The antibody Fv in this series covers a mostly helical surface on the ATP-cone domain of NrdR, a transcriptional repressor from Burkholderia mallei. Arginines and lysines there surround a patch of nonpolar side chains.

Target sequence: PAVVKKDGSRTEFDRRKIVASMQLALRKRPVAADAIDAAVARIEYQLLASGEREVRSEKLGELVMNELRQLDTIAYVRFASVYRRFEDVSE

Starting design: VH: EVQLVQSGAEVKKPGSSVKVSCKASGYTFTGYFMHWVRQAPGQGLEWIGEIDPLVGDTKYNQKFKDRATLTVDKSTSTAYMELSSLRSEDTAVYYCARDIFVIFEPTGMVWGQGTLVTVSS VL: DIQMTQSPSSVSASVGDRVTITCKASQSIKFYLAWYQQKPGKSPKLLIYKDSDLQSGVPSRFSDSGSGTDFTLTISSLQPEDFATYFCQQSFDSSLTFGGGTKVEIK

In silico complex, binder last:
Amino acid sequence: PAVVKKDGSRTEFDRRKIVASMQLALRKRPVAADAIDAAVARIEYQLLASGEREVRSEKLGELVMNELRQLDTIAYVRFASVYRRFEDVSE
Amino acid sequence: EVQLVQSGAEVKKPGSSVKVSCKASGYTFTGYFMHWVRQAPGQGLEWIGEIDPLVGDTKYNQKFKDRATLTVDKSTSTAYMELSSLRSEDTAVYYCARDIFVIFEPTGMVWGQGTLVTVSS
Amino acid sequence: DIQMTQSPSSVSASVGDRVTITCKASQSIKFYLAWYQQKPGKSPKLLIYKDSDLQSGVPSRFSDSGSGTDFTLTISSLQPEDFATYFCQQSFDSSLTFGGGTKVEIK
Repeated sequence: PAVVKKDGSRTEFDRRKIVASMQLALRKRPVAADAIDAAVARIEYQLLASGEREVRSEKLGELVMNELRQLDTIAYVRFASVYRRFEDVSE
Repeated sequence: EVQLVQSGAEVKKPGSSVKVSCKASGYTFTGYFMHWVRQAPGQGLEWIGEIDPLVGDTKYNQKFKDRATLTVDKSTSTAYMELSSLRSEDTAVYYCARDIFVIFEPTGMVWGQGTLVTVSS
Repeated sequence: DIQMTQSPSSVSASVGDRVTITCKASQSIKFYLAWYQQKPGKSPKLLIYKDSDLQSGVPSRFSDSGSGTDFTLTISSLQPEDFATYFCQQSFDSSLTFGGGTKVEIK
């Protein structure tokens, strides 16, 4: 599906960017690459199963945050703090 | 808007130390790694190290690990780089740079304006 | 450490010329490569972070190609404001490394 960013710009879904974002949040955390790949695969599956042609980047953030909550508390806190700043600014 | 404002230029003697500050604004300070990079006159960019402001973890380029110290003050959203045992070849412009956060950030990595450190007798 | 080898070190060009700059990584960095523009006395500015969706405000004459170890930045029609130094930078691991730079000068 297309990803609609907060500034209105659009891009194709790219799992590499989700992997990169999770790797940044999980930097130096004791989480194996296999666990990250599995989390990204679950996110991809959820997006494809929805059948939606577009997804907001906020929705992607929520999916990533849910996966990070299961993987590592520090990574979750880091990601959530950035995500909540986005939500606060856009109110 | 996102800004990184660095402390002013410094002139130092060989053997001394310098501490450069980098005041961040316009974003969640603890959500992004902060990097330090230097550029000697006429030369390319050289990574010094990084710090995770959330937990204070650091990583250094092996070249600098015995002389560089990266710290943060979360209450002022300020990152610091201290370089000790200065030599003339440490003369460079020192930059702080906030890492990218791909999913939400259309603008990429953000750089400070640079701090010239001159090491001379 | 991942070493980035950039070429050429400089190029003399005229307005309207096509300029090509290459970077080679000492090992695969997949797609984790960025290109920066730096003008004298200024900090580097990001031009491209692999793929165009991070290029807000960057003119379309700038494009990149490559993956793995070999990467290319292309300026399709050089403009006066493009005379600057360009750096590649890998972000595959946490130890950021940069290419040696390519100075694009007026012919």

All structures and outcomes here are predicted by a model, and none comes from an experiment. Numbering is sequential along each chain. Antibody residues are marked heavy-chain or light-chain, and unmarked residues are the target's. Each step mutates the parent, the best design so far.

Q: Heavy-chain Leu54 rests against Val77 and Arg78. What does glutamine do in its place?

A: The design ranks slightly lower. Glutamine only brushes Ile74, Val77 and Arg78, and its polar amide probably suits this patch less well.

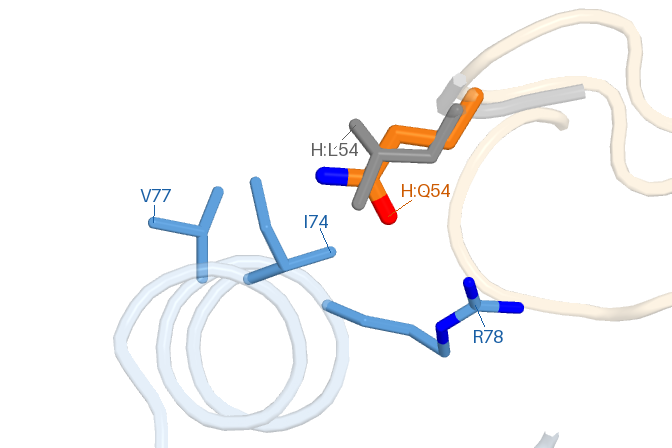
Glutamine (orange) in place of heavy-chain Leu54 (gray), with target Ile74, Val77 and Arg78 (blue). Only one of the repeated predictions is pictured each time, with dashes for its possible hydrogen bonds; some don't hold up in repeat predictions, and the text doesn't count them.

Q: What about tyrosine in place of heavy-chain Val102, which touches Lys17?

A: Predicted binding is about the same, and the parent stays. Tyrosine reaches Ala20 as well as Lys17, with no evident benefit.

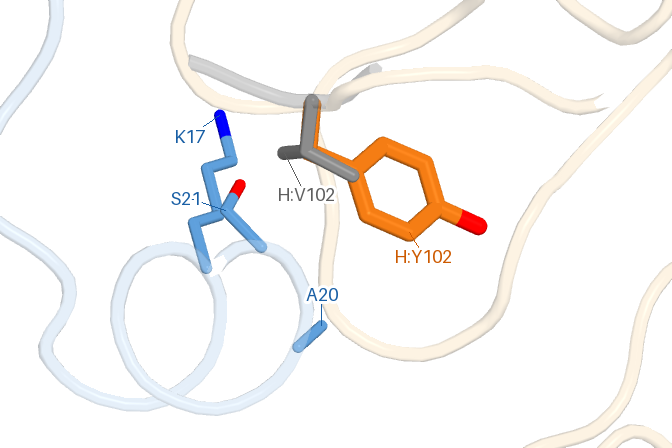
Tyrosine in place of heavy-chain Val102, with Lys17, Ala20 and Ser21.

Q: Threonine replaces heavy-chain Gly31, near Ser81, and lysine replaces heavy-chain Leu54, against Val77 and Arg78. Light-chain Asp51 and Asp53, salt-bridged to Arg16 and Lys17, become threonine and arginine respectively. What follows?

A: Predicted binding is weaker. The model cannot place the antibody reliably. Added positive charge may be unwelcome on this basic surface, though no mutation is isolated.

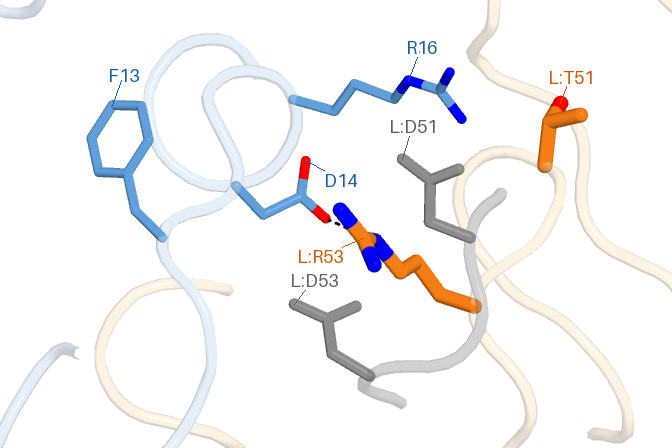
Threonine and arginine in place of light-chain Asp51 and Asp53, with Phe13, Asp14 and Arg16.

Q: Heavy-chain Ile103 lies against Ser21 and shares a backbone hydrogen bond with it. How does leucine fare there?

A: It ranks higher and is carried forward. Leucine keeps the hydrogen bond and reaches Leu60, Val64 and Phe79. Branching farther from the backbone probably fits this nonpolar pocket better.

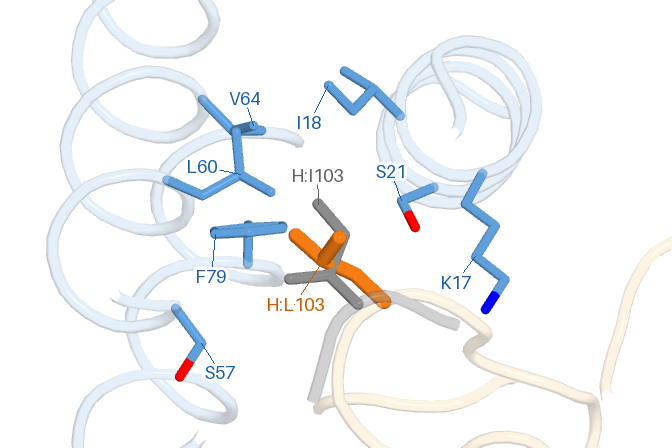
Leucine in place of heavy-chain Ile103, with Ser21, Leu60, Val64 and Phe79.

Q: Leucine replaces heavy-chain Phe33, against Arg27 and Lys28, and threonine replaces heavy-chain Phe101, against Phe79 and Val82. Tryptophan replaces light-chain Phe31, on Arg16, and aspartate replaces light-chain Ser52, near Lys17. What happens?

A: The design is far less likely to bind, by the model. Its placement is uncertain. Losing the two heavy-chain rings is a plausible but unproven cause.

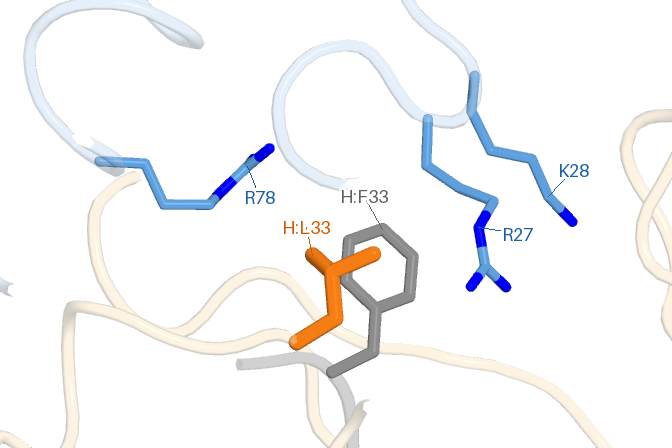
Leucine in place of heavy-chain Phe33, with Arg27, Lys28 and Arg78.

Q: What comes of arginine in place of light-chain Lys30, which has no lasting target contact?

A: The ranking hardly moves, and the parent stays. Arginine preserves the charge and only grazes Val19 and Gln23.

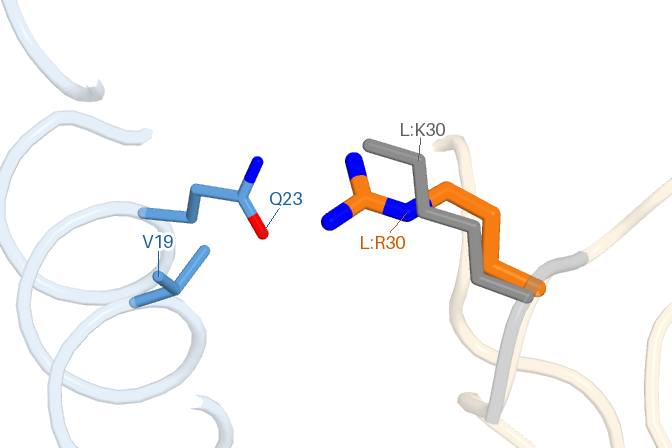
Arginine in place of light-chain Lys30, with Val19 and Gln23.

Q: The same arginine now accompanies leucine in place of heavy-chain Val55, on Ile74, and glutamate in place of heavy-chain Asp57, near Lys28. Proline also replaces heavy-chain Val102, against Lys17, Ala20 and Ser21. How does this step fare?

A: Predicted binding is stronger, and all four mutations enter the parent. The heavy-chain positions keep their partners, while arginine skims Gln23 and Asp37. Proline might steady its loop, but the contacts single out no cause.

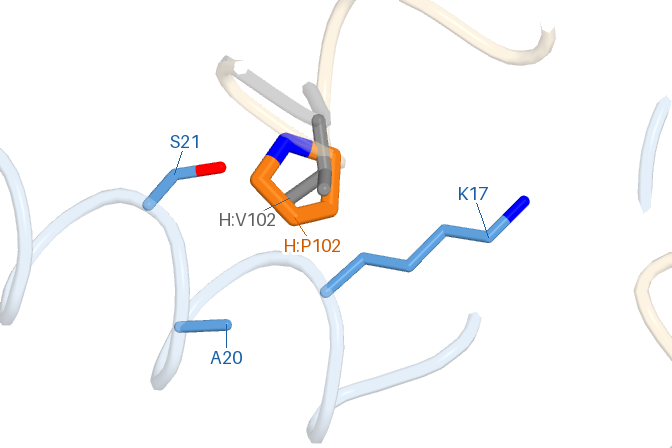
Proline in place of heavy-chain Val102, with Lys17, Ala20 and Ser21.

Q: Heavy-chain His35 lightly touches Arg27. What does aspartate do there?

A: It ranks about level and is not kept. Despite its complementary charge, aspartate forms no salt bridge with Arg27, perhaps for lack of reach.

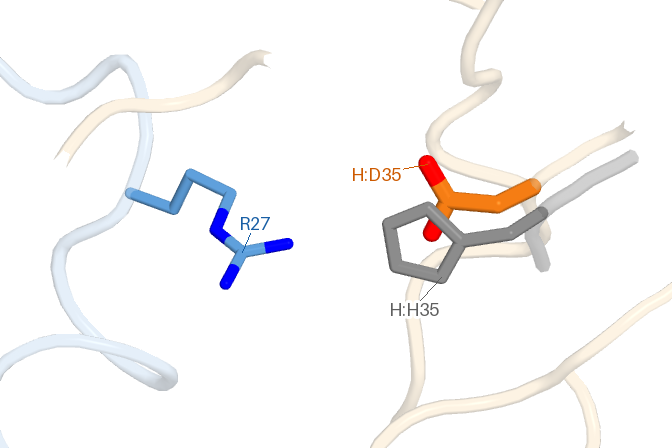
Aspartate in place of heavy-chain His35, with Arg27.

Q: Glutamine replaces heavy-chain Asp99, which touches Leu24 and pairs with Arg27, and aspartate replaces heavy-chain Glu105, on Phe86. Alanine replaces light-chain Asp51, paired with Arg16, and tyrosine replaces light-chain Phe92, which lacks a regular partner. What results?

A: Predicted binding changes little, so the parent stands. Both salt bridges go and the Phe86 contact loosens, while tyrosine makes a backbone hydrogen bond to Gln23. Gains and losses may cancel.

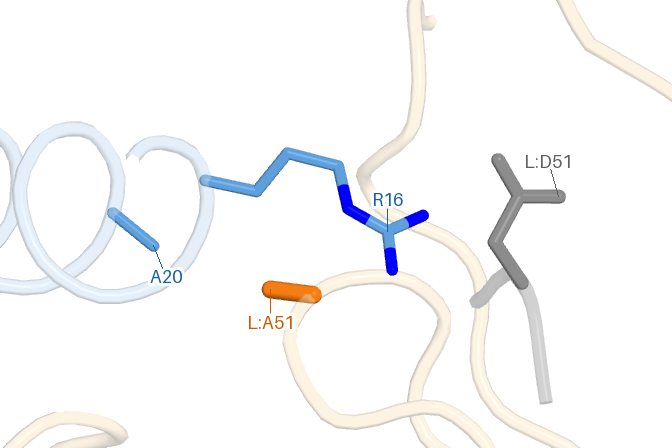
Alanine in place of light-chain Asp51, with Arg16 and Ala20.

Q: What if the only mutation is alanine in place of light-chain Asp51, the salt-bridge partner of Arg16?

A: It is predicted to improve binding and is carried forward. Alanine merely skims Arg16, Lys17 and Ala20, but heavy-chain Thr28 now meets Ser81, and light-chain Phe92 gains a backbone hydrogen bond to Gln23. The bridge may not have repaid the cost of stripping water from aspartate.

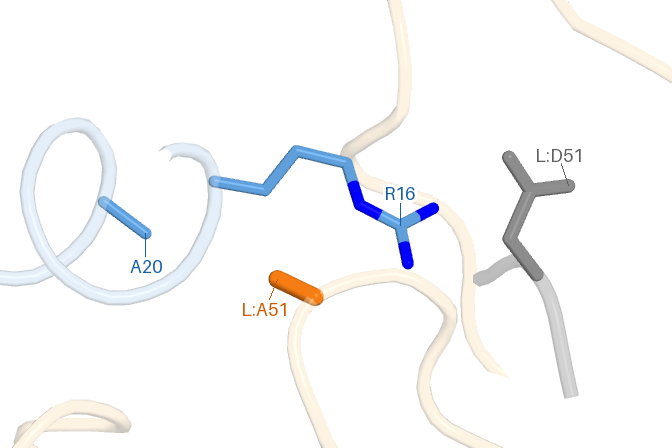
Alanine in place of light-chain Asp51, beside Arg16 and Ala20.

Q: Heavy-chain Phe104 nestles among Phe79, Val82, Tyr83 and Phe86. How does valine compare?

A: The two rank about equally, and phenylalanine stays. Valine touches the same residues, suggesting that nonpolar character matters more than a ring.

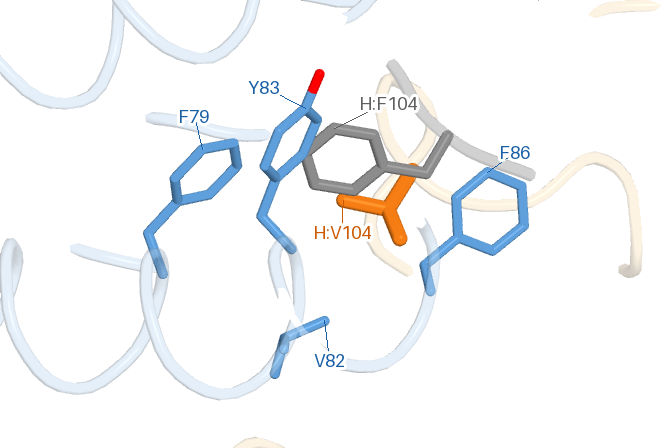
Valine in place of heavy-chain Phe104, with Phe79, Val82, Tyr83 and Phe86.

Q: Light-chain Arg30 now pairs with Asp37 and sits near the like-charged Arg15. What does asparagine do in its place?

A: It is predicted to impair binding. Asparagine holds no consistent contact, so the salt bridge probably outweighs any repulsion in this parent.

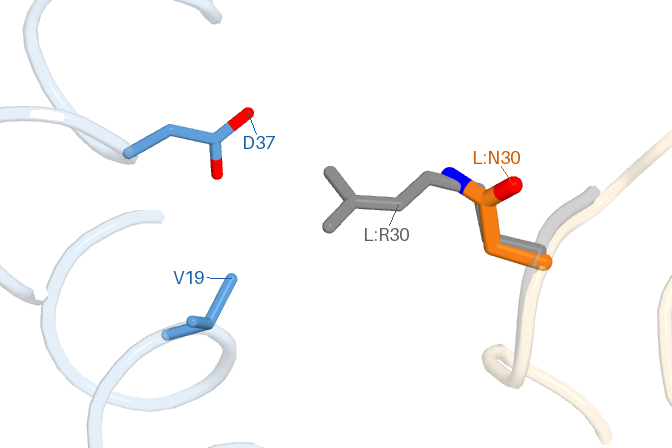
Asparagine in place of light-chain Arg30, with Val19 and Asp37.

Q: Glycine replaces heavy-chain Tyr32, on Val82, and aspartate replaces heavy-chain Pro102, against Lys17, Ala20 and Ser21. Phenylalanine replaces light-chain Tyr32, hydrogen-bonded to Gln23, and glycine replaces light-chain Ala51, near Arg16. Where does this rank?

A: It ranks lower. The first two positions lose their packing, and phenylalanine touches Ala20 and Gln23 but lacks the hydroxyl for the hydrogen bond. Any of these losses could contribute.

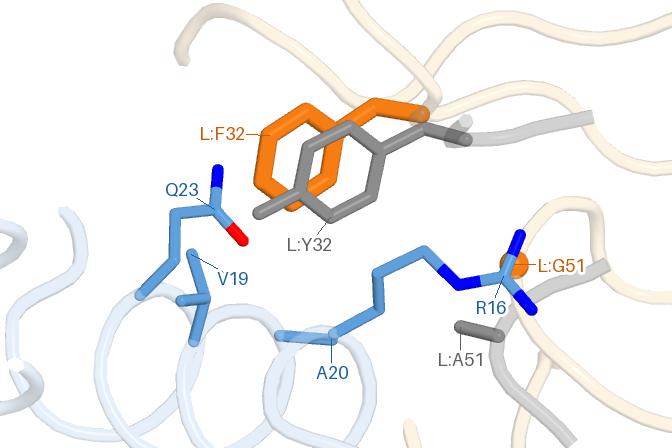
Phenylalanine and glycine in place of light-chain Tyr32 and Ala51, with Arg16, Ala20 and Gln23.

Q: Glutamines replace heavy-chain Asp99, paired with Arg27, and heavy-chain Phe104, in the patch around Phe79. Glutamate replaces heavy-chain Pro106, largely clear of the target, and tyrosine replaces light-chain Phe92, backbone-bonded to Gln23. What is the effect?

A: Predicted binding is far weaker. Heavy-chain Gln99 hydrogen-bonds to Arg27, but heavy-chain Gln104 only grazes Val82 and Phe86. A polar group in that greasy patch is a likely culprit, though untested alone.

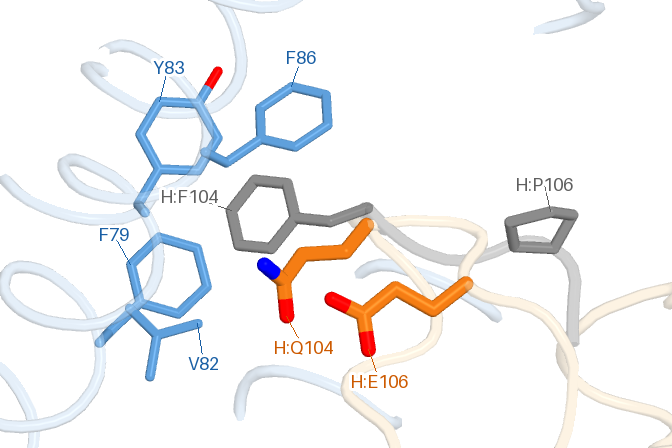
Glutamine and glutamate in place of heavy-chain Phe104 and Pro106, with Phe79, Val82, Tyr83 and Phe86.

Q: Glutamine replaces heavy-chain Asp99, paired with Arg27, and glycine replaces heavy-chain Ile100, near Leu24. Aspartates replace the unengaged heavy-chain Pro106 and light-chain Ser91, which brushes Gln23. What happens?

A: The design roughly ties with the parent, which stays. Heavy-chain Asp106 meets Phe86, and light-chain Asp91 pairs with Arg27, possibly making up for the lost bridge.

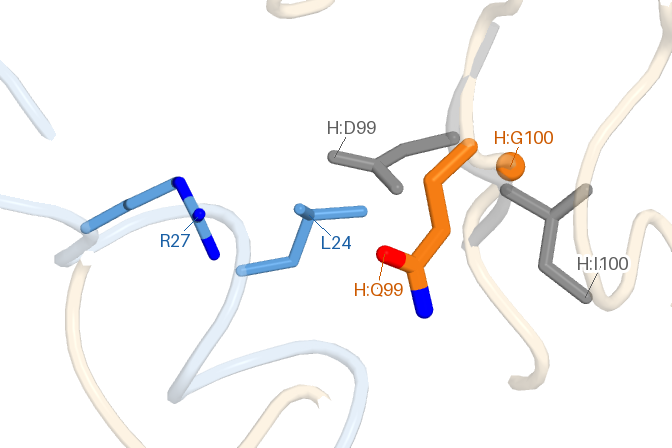
Glutamine and glycine in place of heavy-chain Asp99 and Ile100, with Leu24 and Arg27.

Q: Tyrosine replaces heavy-chain Thr28, on Ser81, and glutamine replaces heavy-chain Leu54, on Arg78. Leucine replaces heavy-chain Asp99, paired with Arg27, and serine replaces light-chain Tyr32, against Ala20 and Gln23. How does this compare?

A: It ranks far lower. Leucine touches Leu24 but cannot pair with Arg27, and the other new side chains make little or no contact. The losses probably add up.

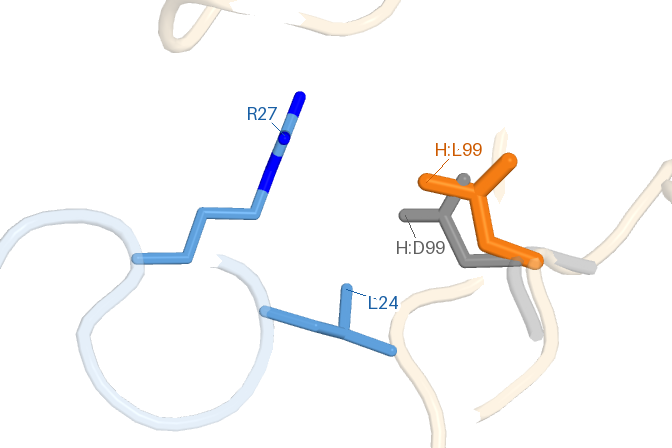
Leucine in place of heavy-chain Asp99, with Leu24 and Arg27.

Q: Serine replaces heavy-chain Thr28, on Ser81, and glutamine replaces heavy-chain Asp99, paired with Arg27. Leucine replaces heavy-chain Ile100, near Leu24, and phenylalanine replaces heavy-chain Leu103, against Leu60 and Phe79. What follows?

A: By the model, binding is far less likely. Serine loosens from Ser81, the bridge becomes a hydrogen bond, and phenylalanine meets Leu60, Gly61 and Phe79. The ring may crowd the pocket, but its effect is not isolated.

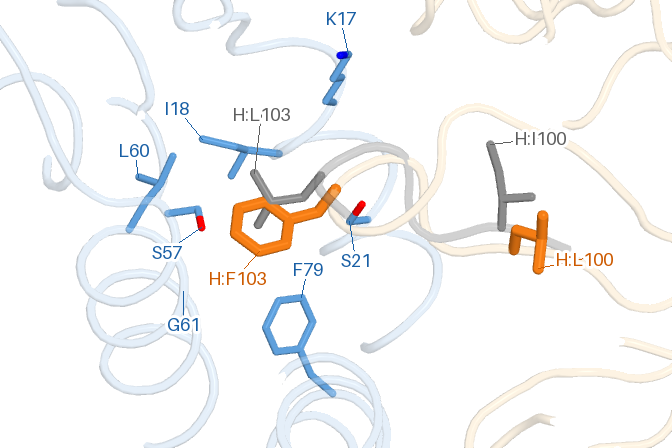
Leucine and phenylalanine in place of heavy-chain Ile100 and Leu103, with Ser21, Leu60, Gly61 and Phe79.

The best design overall carries heavy-chain Leu55, Glu57, Pro102 and Leu103 with light-chain Arg30 and Ala51. It ranks far higher than the start, and its predicted interface is moderately confident.

Final design: VH: EVQLVQSGAEVKKPGSSVKVSCKASGYTFTGYFMHWVRQAPGQGLEWIGEIDPLLGETKYNQKFKDRATLTVDKSTSTAYMELSSLRSEDTAVYYCARDIFPLFEPTGMVWGQGTLVTVSS VL: DIQMTQSPSSVSASVGDRVTITCKASQSIRFYLAWYQQKPGKSPKLLIYKASDLQSGVPSRFSDSGSGTDFTLTISSLQPEDFATYFCQQSFDSSLTFGGGTKVEIK

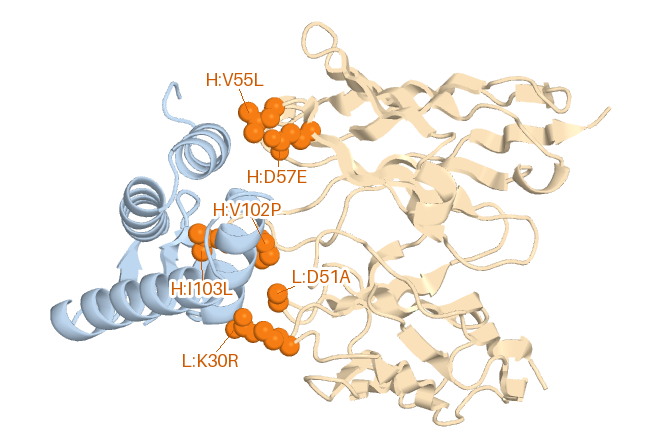
The final complex, with the target pale blue, the antibody pale orange and mutated side chains as orange spheres.

The predictions favor a nonpolar center, with heavy-chain Phe101 against Leu24, Phe79 and Val82, leucine at heavy-chain 103 reaching Leu60, and phenylalanine or valine at heavy-chain 104. Around it, the favored design sets heavy-chain Phe33 against Arg27 and light-chain Tyr32 against Gln23. Its acids, heavy-chain Glu50 and Asp99, pair with Arg27, heavy-chain Asp52 with Arg78, and light-chain Asp53 with Lys17.

Charge pairs need judging individually, since the model prefers arginine at light-chain 30, facing Asp37, yet alanine over aspartate at light-chain 51. Glutamine at heavy-chain 54 is slightly disfavored. On the less certain evidence of combined mutations, the predictions also argue against polar side chains in the center, a bulky ring at heavy-chain 103, loss of the surrounding aromatics, and added positive charge facing the basic rim.